Side-chain swaps in an antibody Fv against a histidine kinase

The starting design is an antibody Fv, modelled with loops from both chains resting on a histidine kinase.

Target sequence: MKISDVLRSKGGGVVTIKPDETVSGLLSLLAEHRIGACVVSIDGSTVDGIVSERDVVRHLHTSGTGILEAPVSQIMTSDVTTGSADDDIAALAGTMTEQRVRHVPIVDGEGRLTAIVSIGDVVKHRLSELQSEADQLRDYITH

Starting design: VH: QVQLVQSGAEVKKPGASVKVSCKAFGYTFIFRIIHWVRQAPGQGLEWVGWIHPRYGYTNYAQKFQGRVTMTRDTSISTAYMELSRLRSDDTAVYYCAREADDEFAIDIWGQGTMVTVSS VL: DIQMTQSPSSVSASVGDRVTIACRASESIYRALNWYQQRPGKAPQLLIYAADNLHSGVPSRFSGSGSGTDFTLTINSLQPEDFATYYCQQMGFLTSTFGGGTKLEIK

Residues are numbered sequentially along each chain, not by an antibody convention. All structures and binding outcomes here are computed rather than measured.

Heavy-chain Phe31, in CDR-H1, lies against target Ser78 and Asp79. In CDR-H2, Trp50 meets target Gln74, Arg54 and Tyr55 hydrogen-bond to target Asp48, and Tyr55 also covers target Pro19, Ile42, Ser73 and Met76. Light-chain Tyr30, Arg31 and Ala32, in CDR-L1, follow the target from His61 to Gly64. Light-chain Phe93, in CDR-L3, occupies a partly hydrophobic patch around target Ile67 and Ala70.

1. On this prediction, heavy-chain Phe31Asn would make binding stronger. The phenyl ring only leans on the target loop at Ser78 and Asp79, whereas asparagine stays against Ser78 and hydrogen-bonds to its backbone and to Asp79. Heavy-chain Arg32 also gains a salt bridge to target Asp79, and heavy-chain Asp101 engages target Thr77 and Ser78. This polar loop seems to prefer a polar partner. The swap enters the working design.

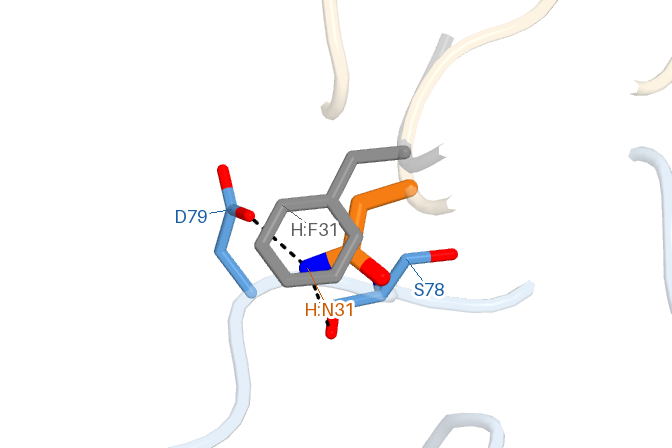
Heavy-chain Phe31Asn beside target Ser78 and Asp79, with the old side chain gray, the new one orange and target residues blue. These views use one predicted model apiece and draw its polar contacts as dashes; the description keeps to bonds found in a majority of the models.

2. Provided light-chain Tyr30Asp is present, the binder's hold is predicted to loosen sharply. Tyrosine rests on target Ser63 and Gly64, where a helix ends, but the variant cannot be placed reliably. A carboxylate may be unwelcome near the backbone carbonyls of a helix end. Tyr30 stays.

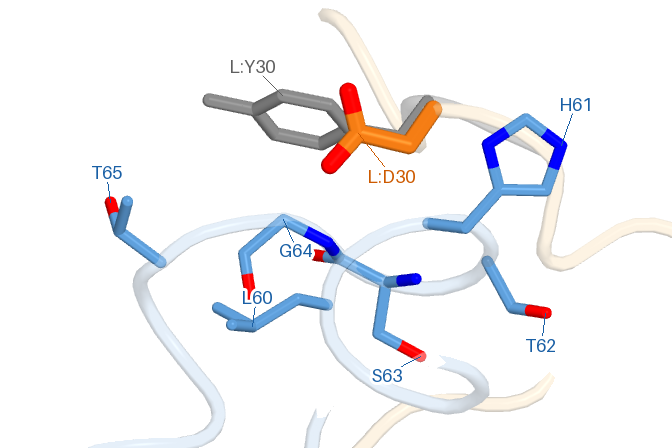
Light-chain Tyr30Asp, laid onto the working design's pose, with target Leu60 through Thr65.

3. If light-chain Arg31Lys is made, binding is likely to be comparable. Lysine loses arginine's hydrogen bond to target His61, but keeps the packing against His61 and Thr62 and the backbone-to-backbone bond with Thr62. The lost bond therefore appears dispensable. The working design keeps arginine.

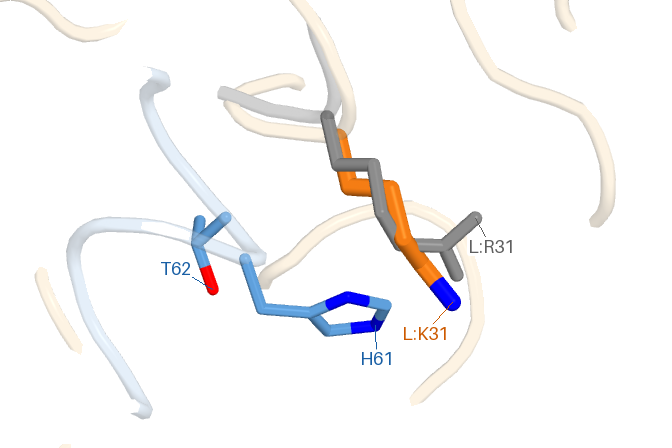
Light-chain Arg31Lys beside target His61 and Thr62.

4. On this prediction, light-chain Ala32Tyr would make binding much weaker. Alanine's backbone hydrogen-bonds to that of target Thr62, an approach that may leave no room for a large ring. Crowding is only an inference, since the variant has no dependable pose. Ala32 is retained.

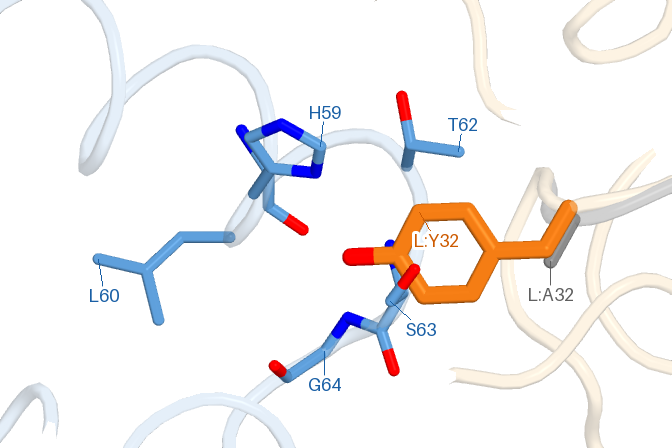
Light-chain Ala32Tyr, laid onto the working design's pose, near target His59, Thr62 and Ser63.

5. With heavy-chain His52Asp/light-chain Arg31Lys present, the hold is expected to loosen greatly. His52, in CDR-H2, grazes target Ser73 and Met76, and the variant's placement is too uncertain to give new contacts. Because the lysine alone changes little in trial 3, suspicion falls on the aspartate, perhaps through the cost of partly burying a charge. Neither swap is kept.

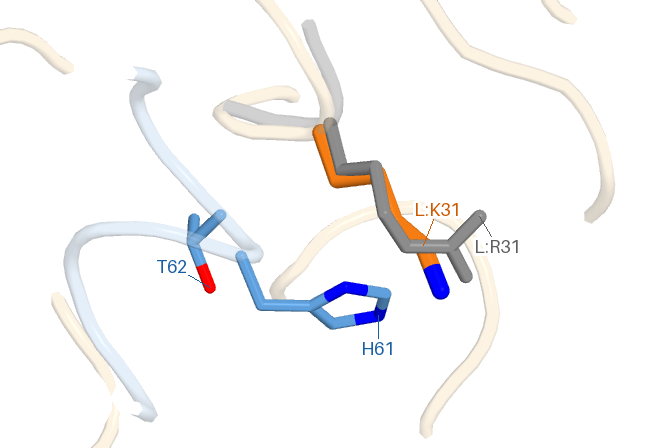
Light-chain Arg31Lys in the paired variant, laid onto the working design's pose, with target His61 and Thr62.

6. If light-chain Tyr30Asn is made, predicted binding stays about the same. Asparagine still meets target Ser63, though not Gly64. It is close to aspartate in size, so the setback in trial 2 probably reflects the charge rather than the missing ring. The working design is unchanged.

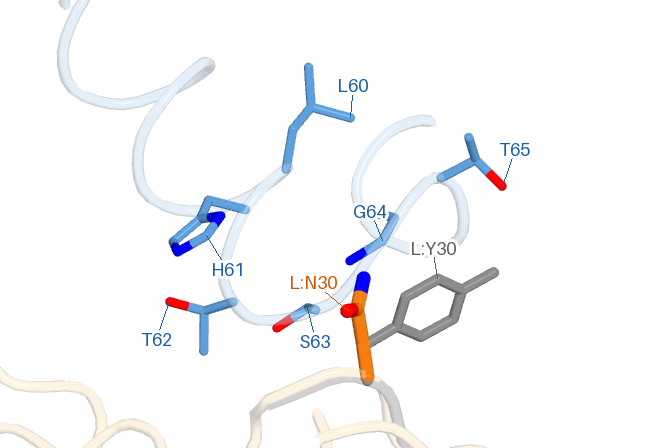
Light-chain Tyr30Asn with target Leu60 through Thr65.

7. On this prediction, heavy-chain Asn31Pro/light-chain Arg31Gly would make binding far weaker. Proline lacks the amide side chain suited to target Ser78 and Asp79 and constrains the backbone, while glycine removes the side chain lying along target His61 and Thr62. No trustworthy pose emerges, and either swap could be responsible. Both are dropped.

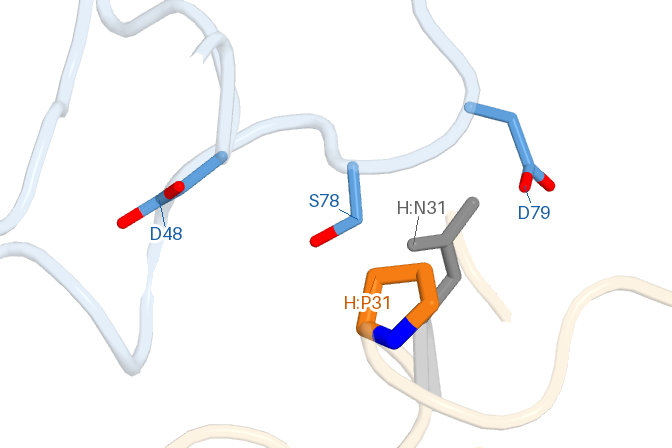
Heavy-chain Asn31Pro, laid onto the working design's pose, with target Asp48, Ser78 and Asp79.

8. Provided heavy-chain Tyr57Gly is present, the modelled hold loosens markedly. This CDR-H2 tyrosine only brushes target Pro19, Asp20 and Ser73. Glycine makes no lasting contact, and heavy-chain Trp50 loses its packing on target Gln74. The ring may brace its neighbors, or glycine may leave the loop too flexible. Tyr57 stays.

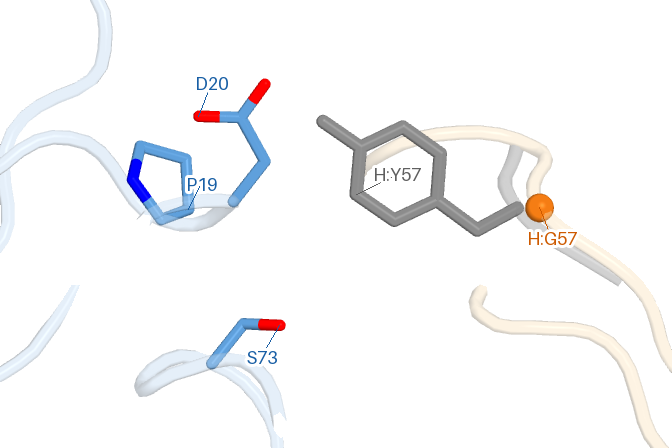
Heavy-chain Tyr57Gly near target Pro19, Asp20 and Ser73.

9. If heavy-chain Arg32Tyr is made, binding is expected to be much poorer. The salt bridge from CDR-H1 to target Asp79 gives way to a glancing contact. A neutral ring apparently cannot stand in for the positive charge, and Arg32 remains.

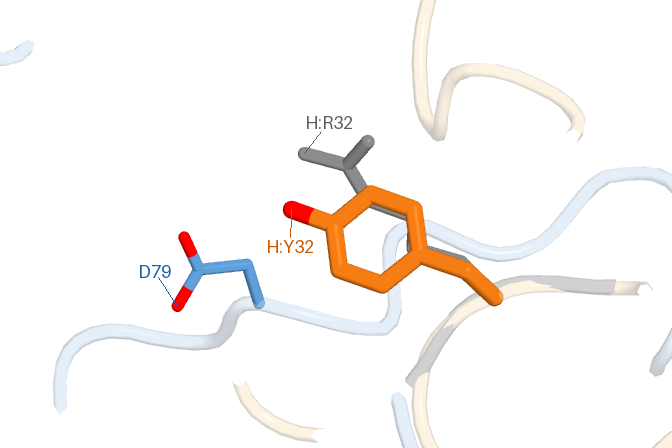
Heavy-chain Arg32Tyr beside target Asp79.

10. On this prediction, light-chain Phe93Val would make binding stronger. Valine keeps contact with target Ile67, Ala70 and Gln74, giving up His59, Ser63, Ile75 and a backbone hydrogen bond to Gln74. In CDR-H3, heavy-chain Glu103 gains a salt bridge to target Arg58, and heavy-chain Asp101 settles against target Ser78. The smaller side chain may let that loop seat better. Val93 joins the working design.

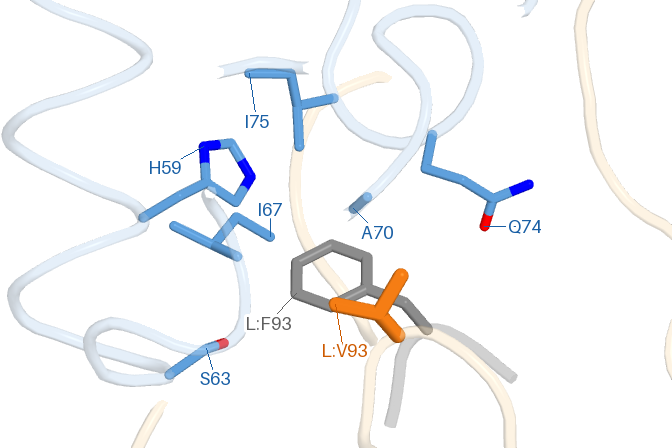
Light-chain Phe93Val among target His59, Ser63, Ile67, Ala70, Gln74 and Ile75.

11. Provided heavy-chain Glu99Gln/Asp102Gly is present, the hold is predicted to tighten. In CDR-H3, Glu99 has no steady target partner, whereas Gln99 just reaches target Gln74. Gly102 keeps aspartate's backbone hydrogen bond to target Arg58 and adds one to His59. Heavy-chain Phe104 gains packing on target Gln74 and Ile75, and heavy-chain Arg54 forms a salt bridge with target Asp48. In exchange, heavy-chain Trp50 and light-chain Val93 leave target Gln74, and heavy-chain Tyr55 leaves target Ser73. Less charge in an acidic loop, or more backbone freedom, may help, but neither swap can be credited alone. Both are carried forward.

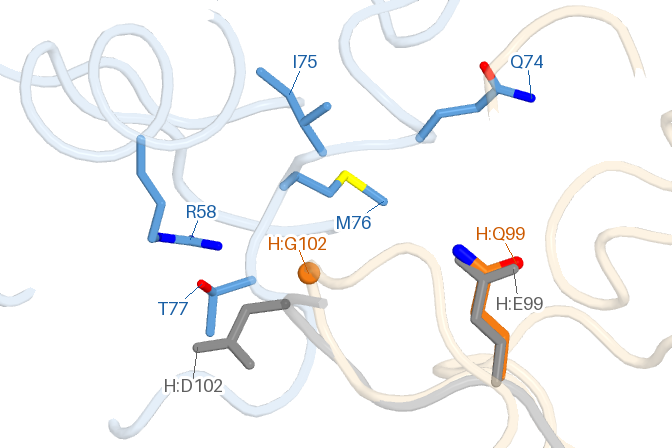
Heavy-chain Glu99Gln/Asp102Gly with target Arg58 and Gln74 through Thr77.

12. If heavy-chain Tyr55Met/Tyr57Lys is made, binding is expected to be poorer. Tyr55 lies against target Pro19, Ile42 and Met76 and hydrogen-bonds to Asp48, while Tyr57 skims the edge of that patch. Neither replacement holds a steady contact, and heavy-chain Asn31 and Arg54 lose hydrogen bonds too. New contacts from heavy-chain Ile33 to target Gln74 and heavy-chain Asp101 to target Ser78 seem not to compensate. The swaps' separate effects are unknown, and both tyrosines stay.

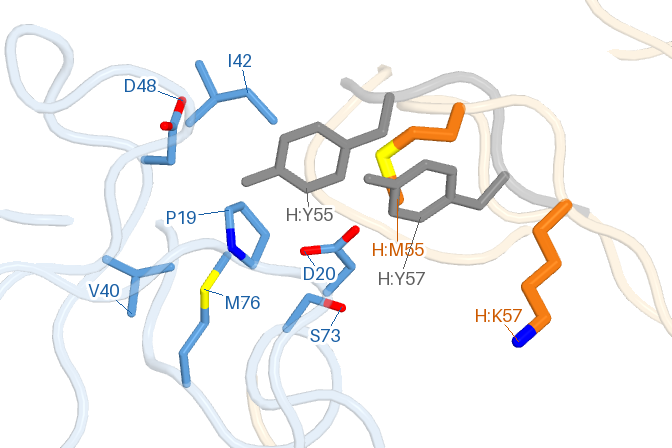
Heavy-chain Tyr55Met/Tyr57Lys near target Pro19, Asp20, Ile42, Asp48 and Met76.

13. On this prediction, heavy-chain His52Phe would make binding little different. Phenylalanine packs against target Ser73 and Met76, which histidine only grazes, and heavy-chain Asp101 gains contact with target Asp79. The contacts do not explain why this brings no clear benefit. His52 is kept.

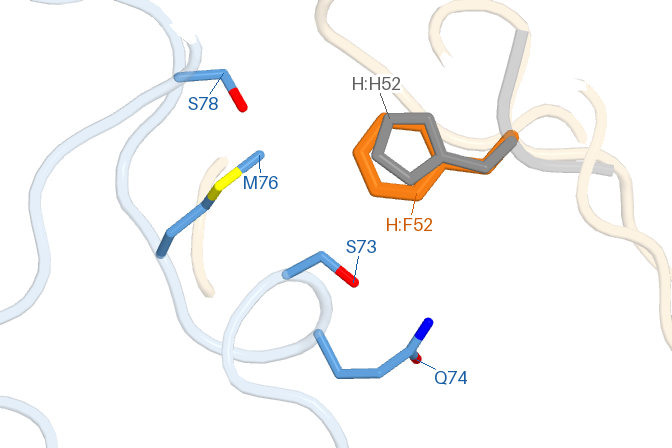
Heavy-chain His52Phe with target Ser73, Gln74, Met76 and Ser78.

14. With light-chain Leu94Tyr present, the predicted hold stays much as it is. This CDR-L3 leucine has no persistent target contact, and tyrosine only brushes target Glu69 and Ala70. Light-chain Val93 meanwhile trades target Ile67 for Gln74. The position appears peripheral, and the swap is not adopted.

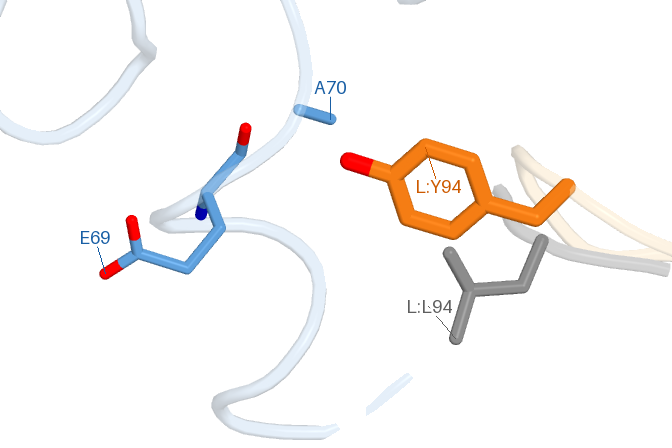
Light-chain Leu94Tyr near target Glu69 and Ala70.

15. If light-chain Tyr30Ser is made, binding is predicted to be comparable. Like asparagine, serine keeps target Ser63 and lets go of Gly64, again suggesting that a small, neutral polar group suffices. The working design retains tyrosine.

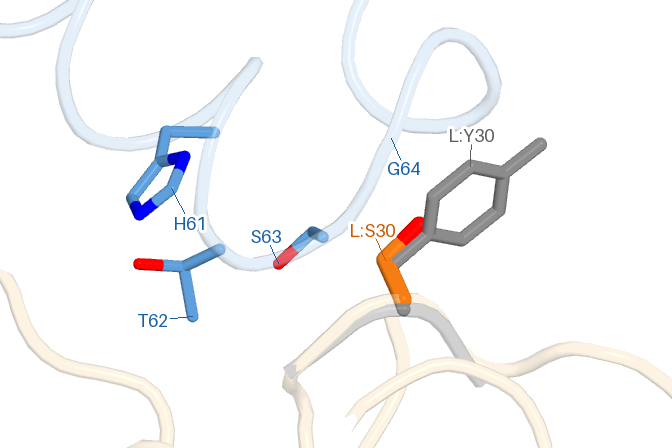
Light-chain Tyr30Ser with target His61 through Gly64.

The best design overall comes from trial 11 and is predicted to bind far better than the start. It carries heavy-chain Phe31Asn/Glu99Gln/Asp102Gly and light-chain Phe93Val.

Final design: VH: QVQLVQSGAEVKKPGASVKVSCKAFGYTFINRIIHWVRQAPGQGLEWVGWIHPRYGYTNYAQKFQGRVTMTRDTSISTAYMELSRLRSDDTAVYYCARQADGEFAIDIWGQGTMVTVSS VL: DIQMTQSPSSVSASVGDRVTIACRASESIYRALNWYQQRPGKAPQLLIYAADNLHSGVPSRFSGSGSGTDFTLTINSLQPEDFATYYCQQMGVLTSTFGGGTKLEIK

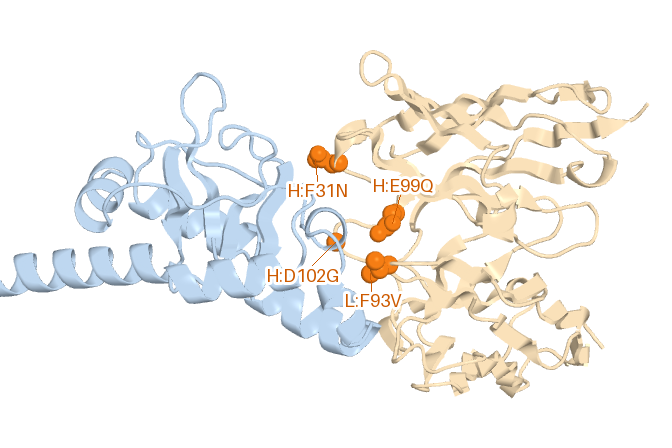
The whole final complex, with the target pale blue, the binder pale orange and side chains that differ from the start as orange spheres.

At the target's Ser78–Asp79 loop, the predictions favor a hydrogen-bonding asparagine at heavy-chain 31 and a positive arginine at 32, with heavy-chain Asp101 bonding to the target backbone despite the like charge of nearby Asp79. Around target Asp48 and Pro19, they favor keeping heavy-chain Arg54, Tyr55 and Tyr57. In CDR-H3, they favor neutral Gln99 and Gly102 as a pair, with Glu103 facing target Arg58 and aromatic Phe104 covering target His59, Ile67, Gln74 and Ile75.

On the light chain, the predictions favor a compact hydrophobic valine at 93, a small residue at 32, and backbone pairing from 31 and 32 to target Thr62. Light-chain 30 accepts tyrosine, asparagine or serine, light-chain 31 arginine or lysine, and heavy-chain 52 histidine or phenylalanine. The changes to avoid are aspartate at light-chain 30 and probably heavy-chain 52, tyrosine at position 32 of either chain, glycine at heavy-chain 57, and heavy-chain Pro31 combined with light-chain Gly31.